Side-chain replacements in a nanobody against a Ferroglobus protein

The target was a cysteine-rich small domain protein from Ferroglobus.

Target sequence: MREEALKDLVSAIFGMKKGECEYYPCHFEGQDCSLCFCPFYPCLYNAFGRLKNFKVWSCVECTWIHEKENVEKVVEYFSFVPVQKIAEMSWIELNKAFQKIVFGEEVWEEVNGVYSLLKMNEGLGSELIDVRIENYNVAEVRKINRVEEAKHVLTLYDPGLD

Starting nanobody, numbered sequentially along the chain: QVQLQESGGGLVQAGGSLRLSCAASGISIIGSILAWYRQTPGKQRERIAIINVKSTTKYVDSVKGRFTISRDDAKNTMYLQMNSLIPEDTAVYYCNLYILRDGRLLDFWGRGTQVTVSS

In silico complex, binder last:
């Protein structure tokens, strides 16, 4: 997933056309398939995806990364980053870049020394969770009752979508 | 054989202007990302200007508003227009061509051209 996302992003930066994927159109007619392996996975933005069974971040319903204008914003942002540095970006660095592209600014916060996405997901969830990311995947999800209990990534969960 | 040849460097008085050129041979610059770097003795090479495949540009703050990178794909050449030069701009300037070919990232550098800005 991460290696495929990186390959597709690099190809797009150099203007290489990615043809329709085998499953086109998996979301809508005219969709852009250049970044089907999203470079920000798992973005943890509850408007674009959701946690399934407290284990896996799912972007099945995300159309944002398939809209041509948004693909262009992502490609332009990364066209100014040396490719070696793109390959070395941590998940936190990618998540901050995602926020700059989507919101025009970083909207994360530090809460008790922990990276927090509470502001990003405000109004998009009701339960506090602590999410551990390893190798660009969700490794562990814990429901917590207080922000002080978070150890990895503090965010909101919407039980109505799971 | 791929070569990048810088030209247009030299000695200039503060407040003056220079235009650097980087002519590519052995490879087309179409589909490449092009950049100018500069280096002073004892320091690491610094990327000061970059132009992507769609000709969108970005600059470090120290040169923004004074330097302009451009590309002419038909002439297989890129340029750096340097205005309002100051002594701190004194450095060796290198052109850089970065391109994806046959699934491989290829990175080419010129030999560098000296720019010296006197007070």
């Amino acid at each position: 997933m991460r290696e495929e996302a990186l390959k597709d992003l690099v190809s797009a930066i150099f203007g290489m056309k990615k043809g329709e994927c085998e499953y086109y159109p998996c979301h809508f007619e005219g969709q852009d398939c250049s970044l089907c392996f999203c470079p920000f996975y798992p973005c943890l933005y509850n408007a674009f995806g959701r946690l399934k069974n407290f284990k896996v971040w799912s972007c099945v319903e995300c159309t944002w990364i398939h809209e041509k204008e948004n693909v262009e914003k992502v490609v332009e942002y990364f066209s100014f980053v040396p490719v070696q540095k793109i390959a070395e970006m941590s998940w936190i660095e990618l998540n901050k870049a995602f926020q700059k592209i989507v919101f025009g600014e970083e909207v994360w916060e530090e809460v008790n020394g922990v990276y927090s996405l509470l502001k990003m997901n405000e109004g998009l969830g009701s339960e506090l969770i602590d999410v551990r990311i390893e190798n660009y995947n969700v490794a562990e999800v814990r429901k917590i009752n207080r922000v002080e209990e978070a150890k990895h990534v503090l965010t909101l969960y919407d039980p109505g979508l799971d | 054989q791929v070569q990048l040849q810088e030209s247009g460097g030299g000695l200039v008085q503060a407040g003056g202007s220079l235009r650097l050129s980087c002519a590519a041979s052995g490879i087309s610059i179409i589909g490449s990302i092009l950049a100018w770097y500069r280096q002073t003795p004892g320091k690491q090479r610094e990327r000061i200007a970059i132009i992507n495949v769609k000709s969108t540009t970005k600059y470090v703050d120290s040169v923004k508003g004074r330097f302009t990178i451009s590309r002419d794909d038909a002439k297989n050449t890129m340029y750096l227009q340097m205005n309002s030069l100051i002594p701190e701009d004194t450095a060796v300037y290198y052109c850089n061509l970065y391109i994806l070919r046959d699934g491989r990232l290829l990175d080419f550098w010129g030999r560098g051209t000296q720019v010296t800005v006197s007070s």

All structures and binding effects described here were computed, and none was measured.

The first candidate combined I33L, N52R and Y98F, and was predicted to diminish binding sharply. In the starting nanobody, which served as the template, Ile33 in CDR1 lay against the target's Phe14, and Tyr98 in CDR3 touched both Phe14 and Val83. The binder's Asn52, in CDR2, hydrogen-bonded to target Ser79 and rested against Phe80. The candidate could not be placed reliably on the target. A long, charged arginine may have fitted poorly in place of asparagine, but the three effects could not be separated.

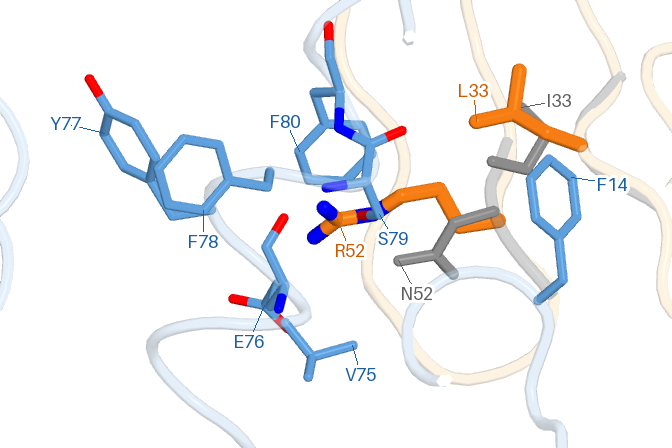
N52R and I33L laid onto the template's pose near target Phe14, Ser79 and Phe80, with old side chains gray, new ones orange and target residues blue. The close-ups each come from a single predicted structure, whose polar contacts are dashed; only those that persist from model to model count as bonds in the text.

With N52T, T56R and I99V, predicted affinity decreased steeply. The binder's Thr52 still touched target Ser79 and Phe80 but lacked asparagine's hydrogen bond. Arg56 in CDR2 traded threonine's contact with target Phe80 for a salt bridge to Glu76, while Val99 in CDR3, like isoleucine, only grazed Phe14. Binder Tyr98 also moved from target Val83 to a hydrogen bond with Gln84. The new polar contacts apparently did not make up for what was lost.

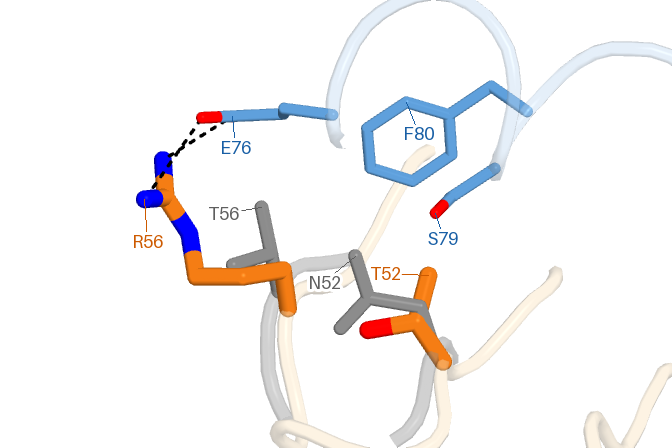
N52T and T56R beside target Glu76, Ser79 and Phe80.

I99Y alone scored below the template. The aromatic ring reached the target's Phe14 no better than isoleucine had, and the binder's Leu100 added a contact with target Val10. These contacts did not explain the decline.

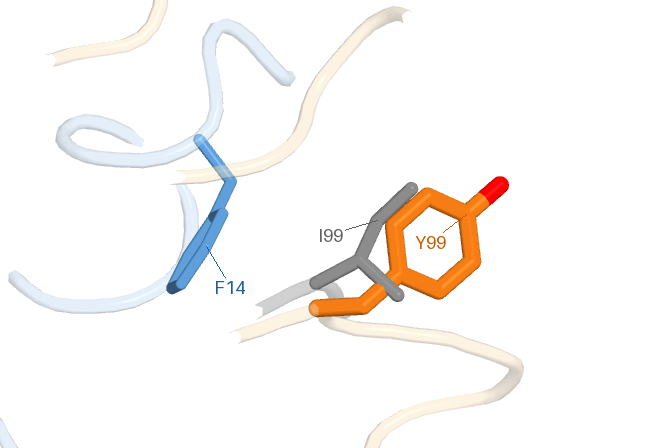
I99Y with target Phe14.

The next replacement, L100K, was predicted to be very harmful. Leu100 in CDR3 had nestled against the target's Phe14 and Met16, and with lysine there no dependable binding arrangement emerged. Burying a charged amino group among nonpolar side chains is costly, which was a likely reason for the loss.

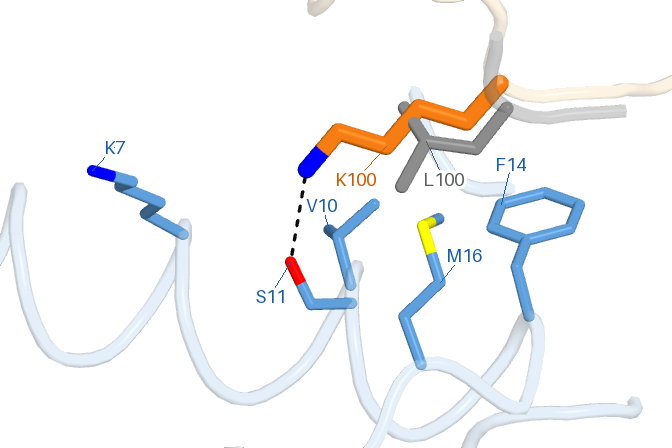
L100K among target Val10, Phe14 and Met16.

A candidate carrying G31P, I33V and I50L scored far below the template. In CDR1, Gly31 had skimmed target Phe14 and Ile33 had pressed against it, while Ile50 in CDR2 sat on target Phe80. The new complex was too uncertain to read. Proline restricts the backbone, valine shortens the side chain and leucine moves its branch point, so any of the three could have disturbed the fit.

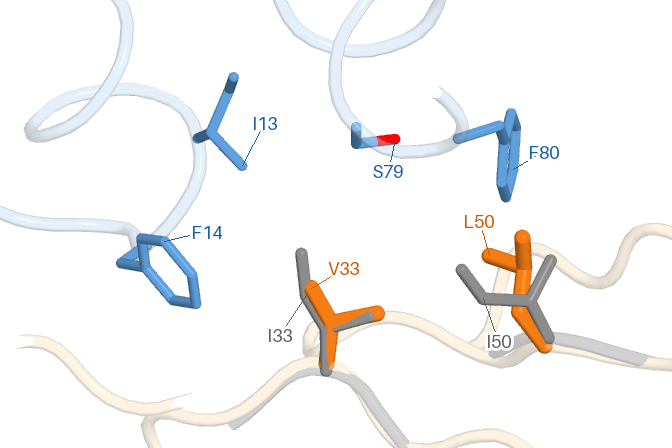
I33V and I50L laid onto the template's pose near target Phe14 and Phe80.

I99T was predicted to boost binding. Threonine remained at the fringe of target Phe14, and the gains appeared elsewhere: binder Thr56 met target Glu76, and binder Tyr98 hydrogen-bonded to the backbone of target Val83. Threonine keeps isoleucine's branching near the backbone but is smaller and polar, and it may have let CDR3 settle differently. This candidate became the template.

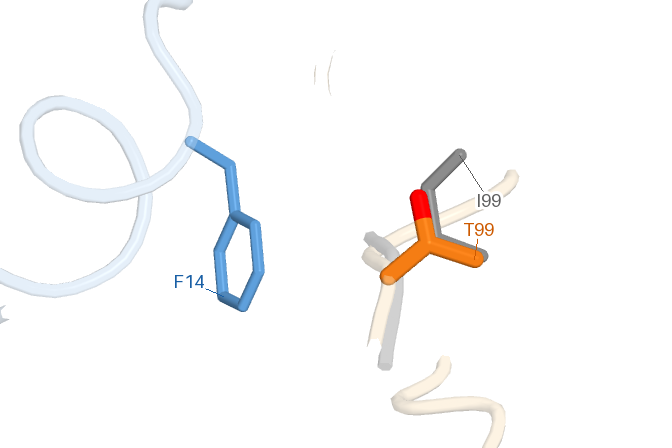
I99T with target Phe14.

Predicted affinity decreased greatly when G31M, N52K and K58R were made together. The replacements filled out the binder's Gly31 near target Phe14, removed the Asn52 amide that bonded to target Ser79, and put a broader charged group on CDR2's Lys58, which had lain against target Phe80. No trustworthy pose resulted. A long, positive side chain at position 52 was again a suspect, though again it was not tested alone.

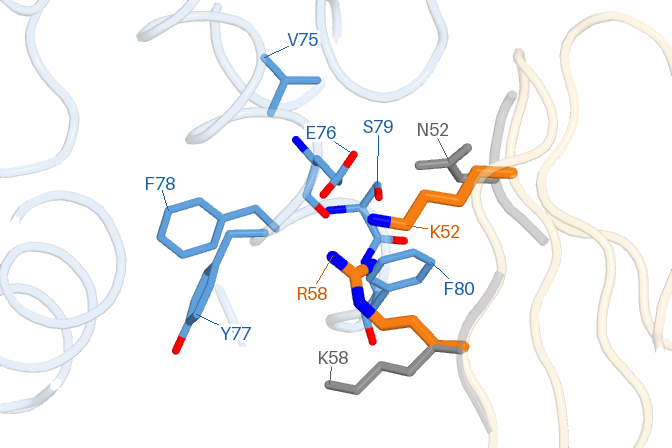
N52K and K58R laid onto the template's pose near target Glu76, Ser79 and Phe80.

The combination of Y98Q, T99I and D107N was predicted to be harmful. The binder's Gln98 kept a contact with target Phe14 but lost both the packing and the backbone hydrogen bond at Val83. Position 107 in CDR3 had no lasting target contact in either form. Binder Thr56 also left target Glu76, and binder Ile33 lost a contact it had picked up with target Ser79. Since T99I undid the earlier gain, it may have accounted for some of the decline.

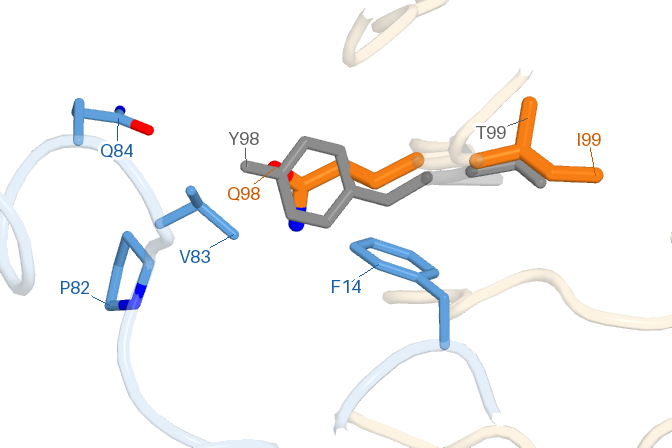
Y98Q and T99I near target Phe14, Val83 and Gln84.

L100G scored well below the template. Without a side chain, binder position 100 only brushed the target's Val10, Phe14 and Met16. Binder Asp107 found a hydrogen bond to target Gln84, but the Tyr98 bond to target Val83 and the Thr56 contact with target Glu76 disappeared. Taken with the lysine result, this suggested that the site needed nonpolar bulk, although glycine may also have loosened the loop.

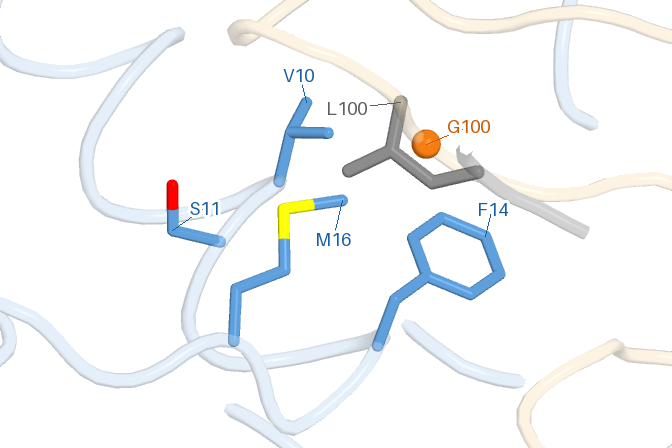
L100G among target Val10, Phe14 and Met16.

On its own, I50F was predicted to diminish binding severely. The binder's Ile50 had packed against target Phe80, and phenylalanine left the complex without a credible pose. Aromatic rings often pair well, but this one probably lacked room in a space that suited a compact, branched side chain.

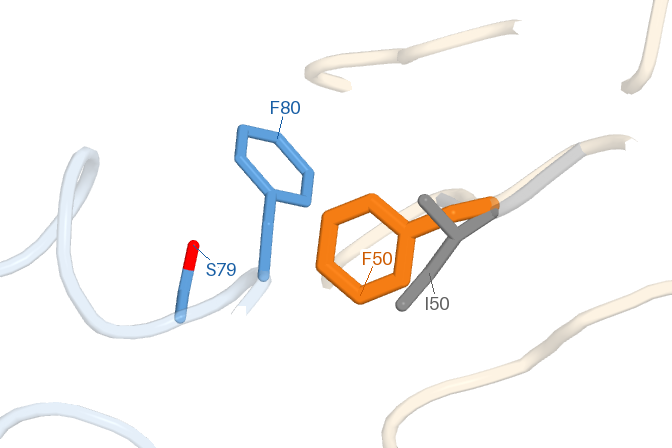
I50F laid onto the template's pose beside target Ser79 and Phe80.

V53G, K58R and Y98F together brought a large decrease in predicted affinity. Glycine removed the CDR2 valine side chain that had touched target Phe14, arginine altered the contact residue at target Phe80, and phenylalanine lacked the tyrosine hydroxyl, the likely hydrogen-bond partner of target Val83. With no reliable structure for the candidate, the loss could not be traced to one replacement.

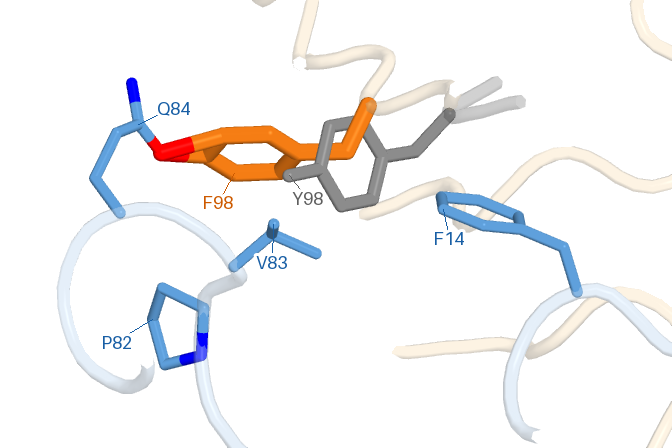
Y98F near target Phe14, Val83 and Gln84.

Another candidate, with I50V, T56K and L105F, scored below the template. The binder's Val50 still reached target Phe80, whereas Lys56 kept only target Glu76 and let go of Phe80. In CDR3, Phe105 retained leucine's contacts with target Phe14 and Val83 and extended to Val10, but binder Tyr98 lost its hydrogen bond to Val83. Thinner coverage of Phe80 may have outweighed the larger ring's reach.

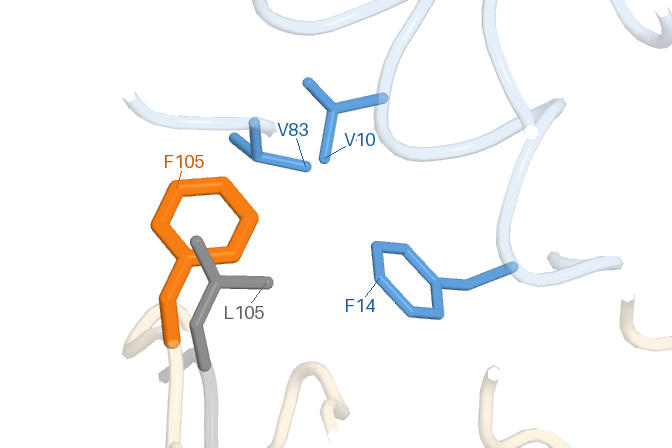
L105F among target Val10, Phe14 and Val83.

L105M was predicted to be strongly harmful. Methionine touched target Phe14 and Val83, as leucine had, and both it and binder Leu100 now reached target Val10. Meanwhile binder Tyr98 came away from Phe14, and binder Thr56 from target Glu76. The longer, more flexible chain may have displaced its neighbors, so that extra contact at one position came at a cost to others.

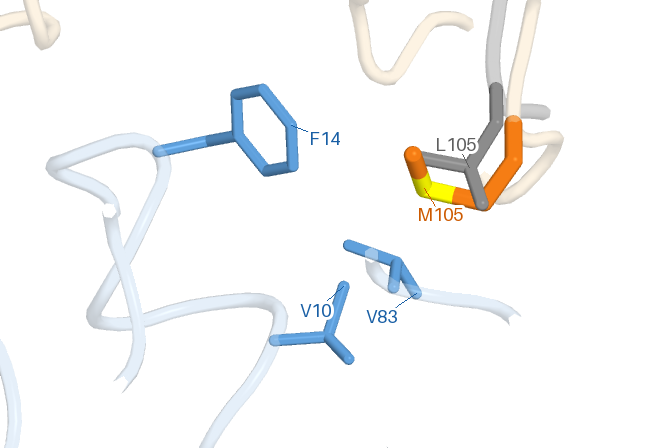
L105M among target Val10, Phe14 and Val83.

The set N52M, V53N and Y98D scored far below the template. Methionine could not reproduce the binder's Asn52 hydrogen bond to target Ser79, while the other replacements put a polar amide and a negative charge where Val53 and Tyr98 had met target Phe14. No convincing pose was found. Each change was chemically unpromising, but their shares of the loss were unknown.

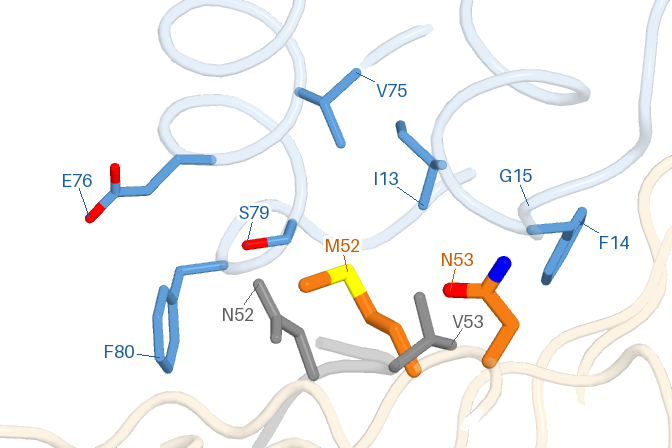
N52M and V53N near target Phe14, Ser79 and Phe80.

With G31N, Y98V and L105S, predicted affinity increased. The binder's Asn31 only skimmed target Phe14, as glycine had. Val98 stayed on Phe14 but gave up tyrosine's packing and hydrogen bond at target Val83, and Ser105 stayed on Val83 but left Phe14. Binder Leu100 gained target Val10. The contacts, reduced overall, did not readily explain the improvement. Smaller side chains at 98 and 105 may have eased crowding, but no replacement was isolated. All three were carried into the new template.

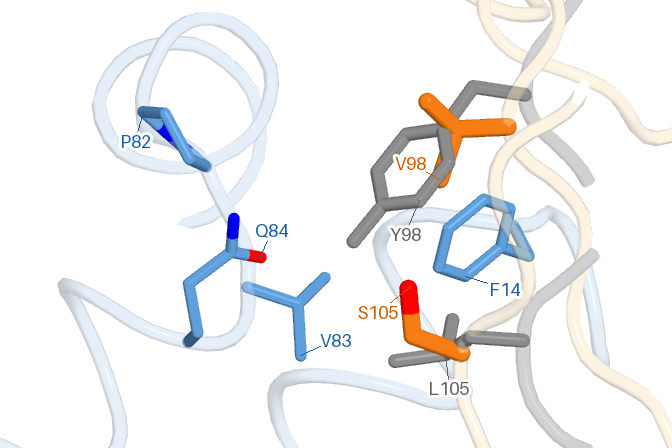
Y98V and L105S near target Phe14, Val83 and Gln84.

I33M, N52Y and D107N together were predicted to diminish binding greatly. The nanobody moved to a different part of the target. Its Met33 lay against target Gly123 and Gly125, where isoleucine had touched Phe14 and Ser79. Its Tyr52 met target Leu124 and hydrogen-bonded to Asp158, abandoning Ser79 and Phe80, and Asn107 remained without a stable partner. The bulkier residues at 33 and 52 may not have fitted the original site.

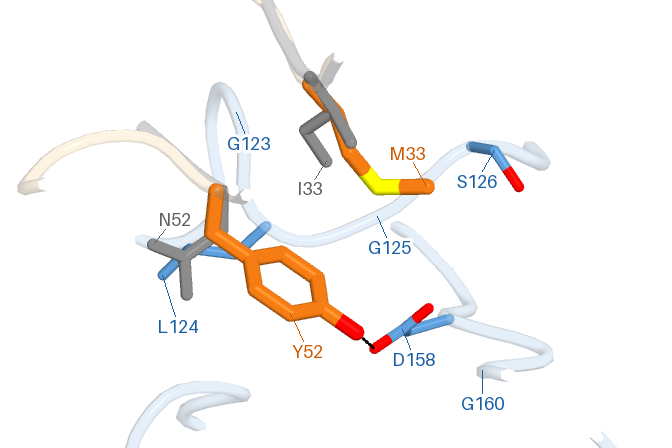
I33M and N52Y near target Gly123, Leu124, Gly125 and Asp158, with the old binder laid onto the new pose.

The best design overall carried G31N, Y98V, I99T and L105S. It scored far above the starting nanobody, and its interface was predicted with moderate confidence.

Final sequence: QVQLQESGGGLVQAGGSLRLSCAASGISIINSILAWYRQTPGKQRERIAIINVKSTTKYVDSVKGRFTISRDDAKNTMYLQMNSLIPEDTAVYYCNLVTLRDGRSLDFWGRGTQVTVSS

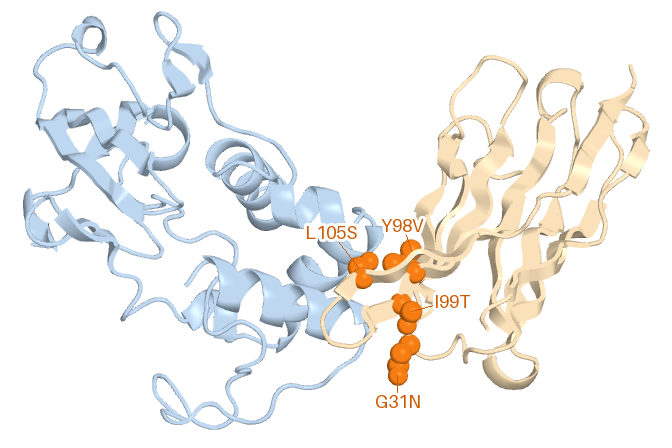
The final complex, with the target pale blue, the binder pale orange and side chains that differ from the start shown as orange spheres.

The predictions favored a binder that covered two phenylalanines on the target's helices with mostly modest, nonpolar side chains. Target Phe14 was met by binder Ile33, Val53, Val98 and Leu100, the last also reaching target Val10 and Met16. Target Phe80 was met by binder Ile50, Asn52, Thr56 and Lys58, while framework Arg47 hydrogen-bonded to its backbone. The clearest preferences were for a substantial nonpolar residue at binder position 100 and a compact one at 50. Asn52, with its hydrogen bond to target Ser79, also looked worth keeping: every candidate that replaced it scored far lower, although all had other changes too.

In CDR3, the predictions favored a small, polar threonine at 99 and, as a group with Asn31 in CDR1, valine at 98 and serine at 105 beside target Val83. They disfavored lysine or glycine at 100, aromatic bulk at 50 or 99, and methionine at 105. Candidates that gave up Thr56's contact with target Phe80 for a positive charge near Glu76 also scored lower, and an added salt bridge or hydrogen bond was no assurance of higher predicted affinity.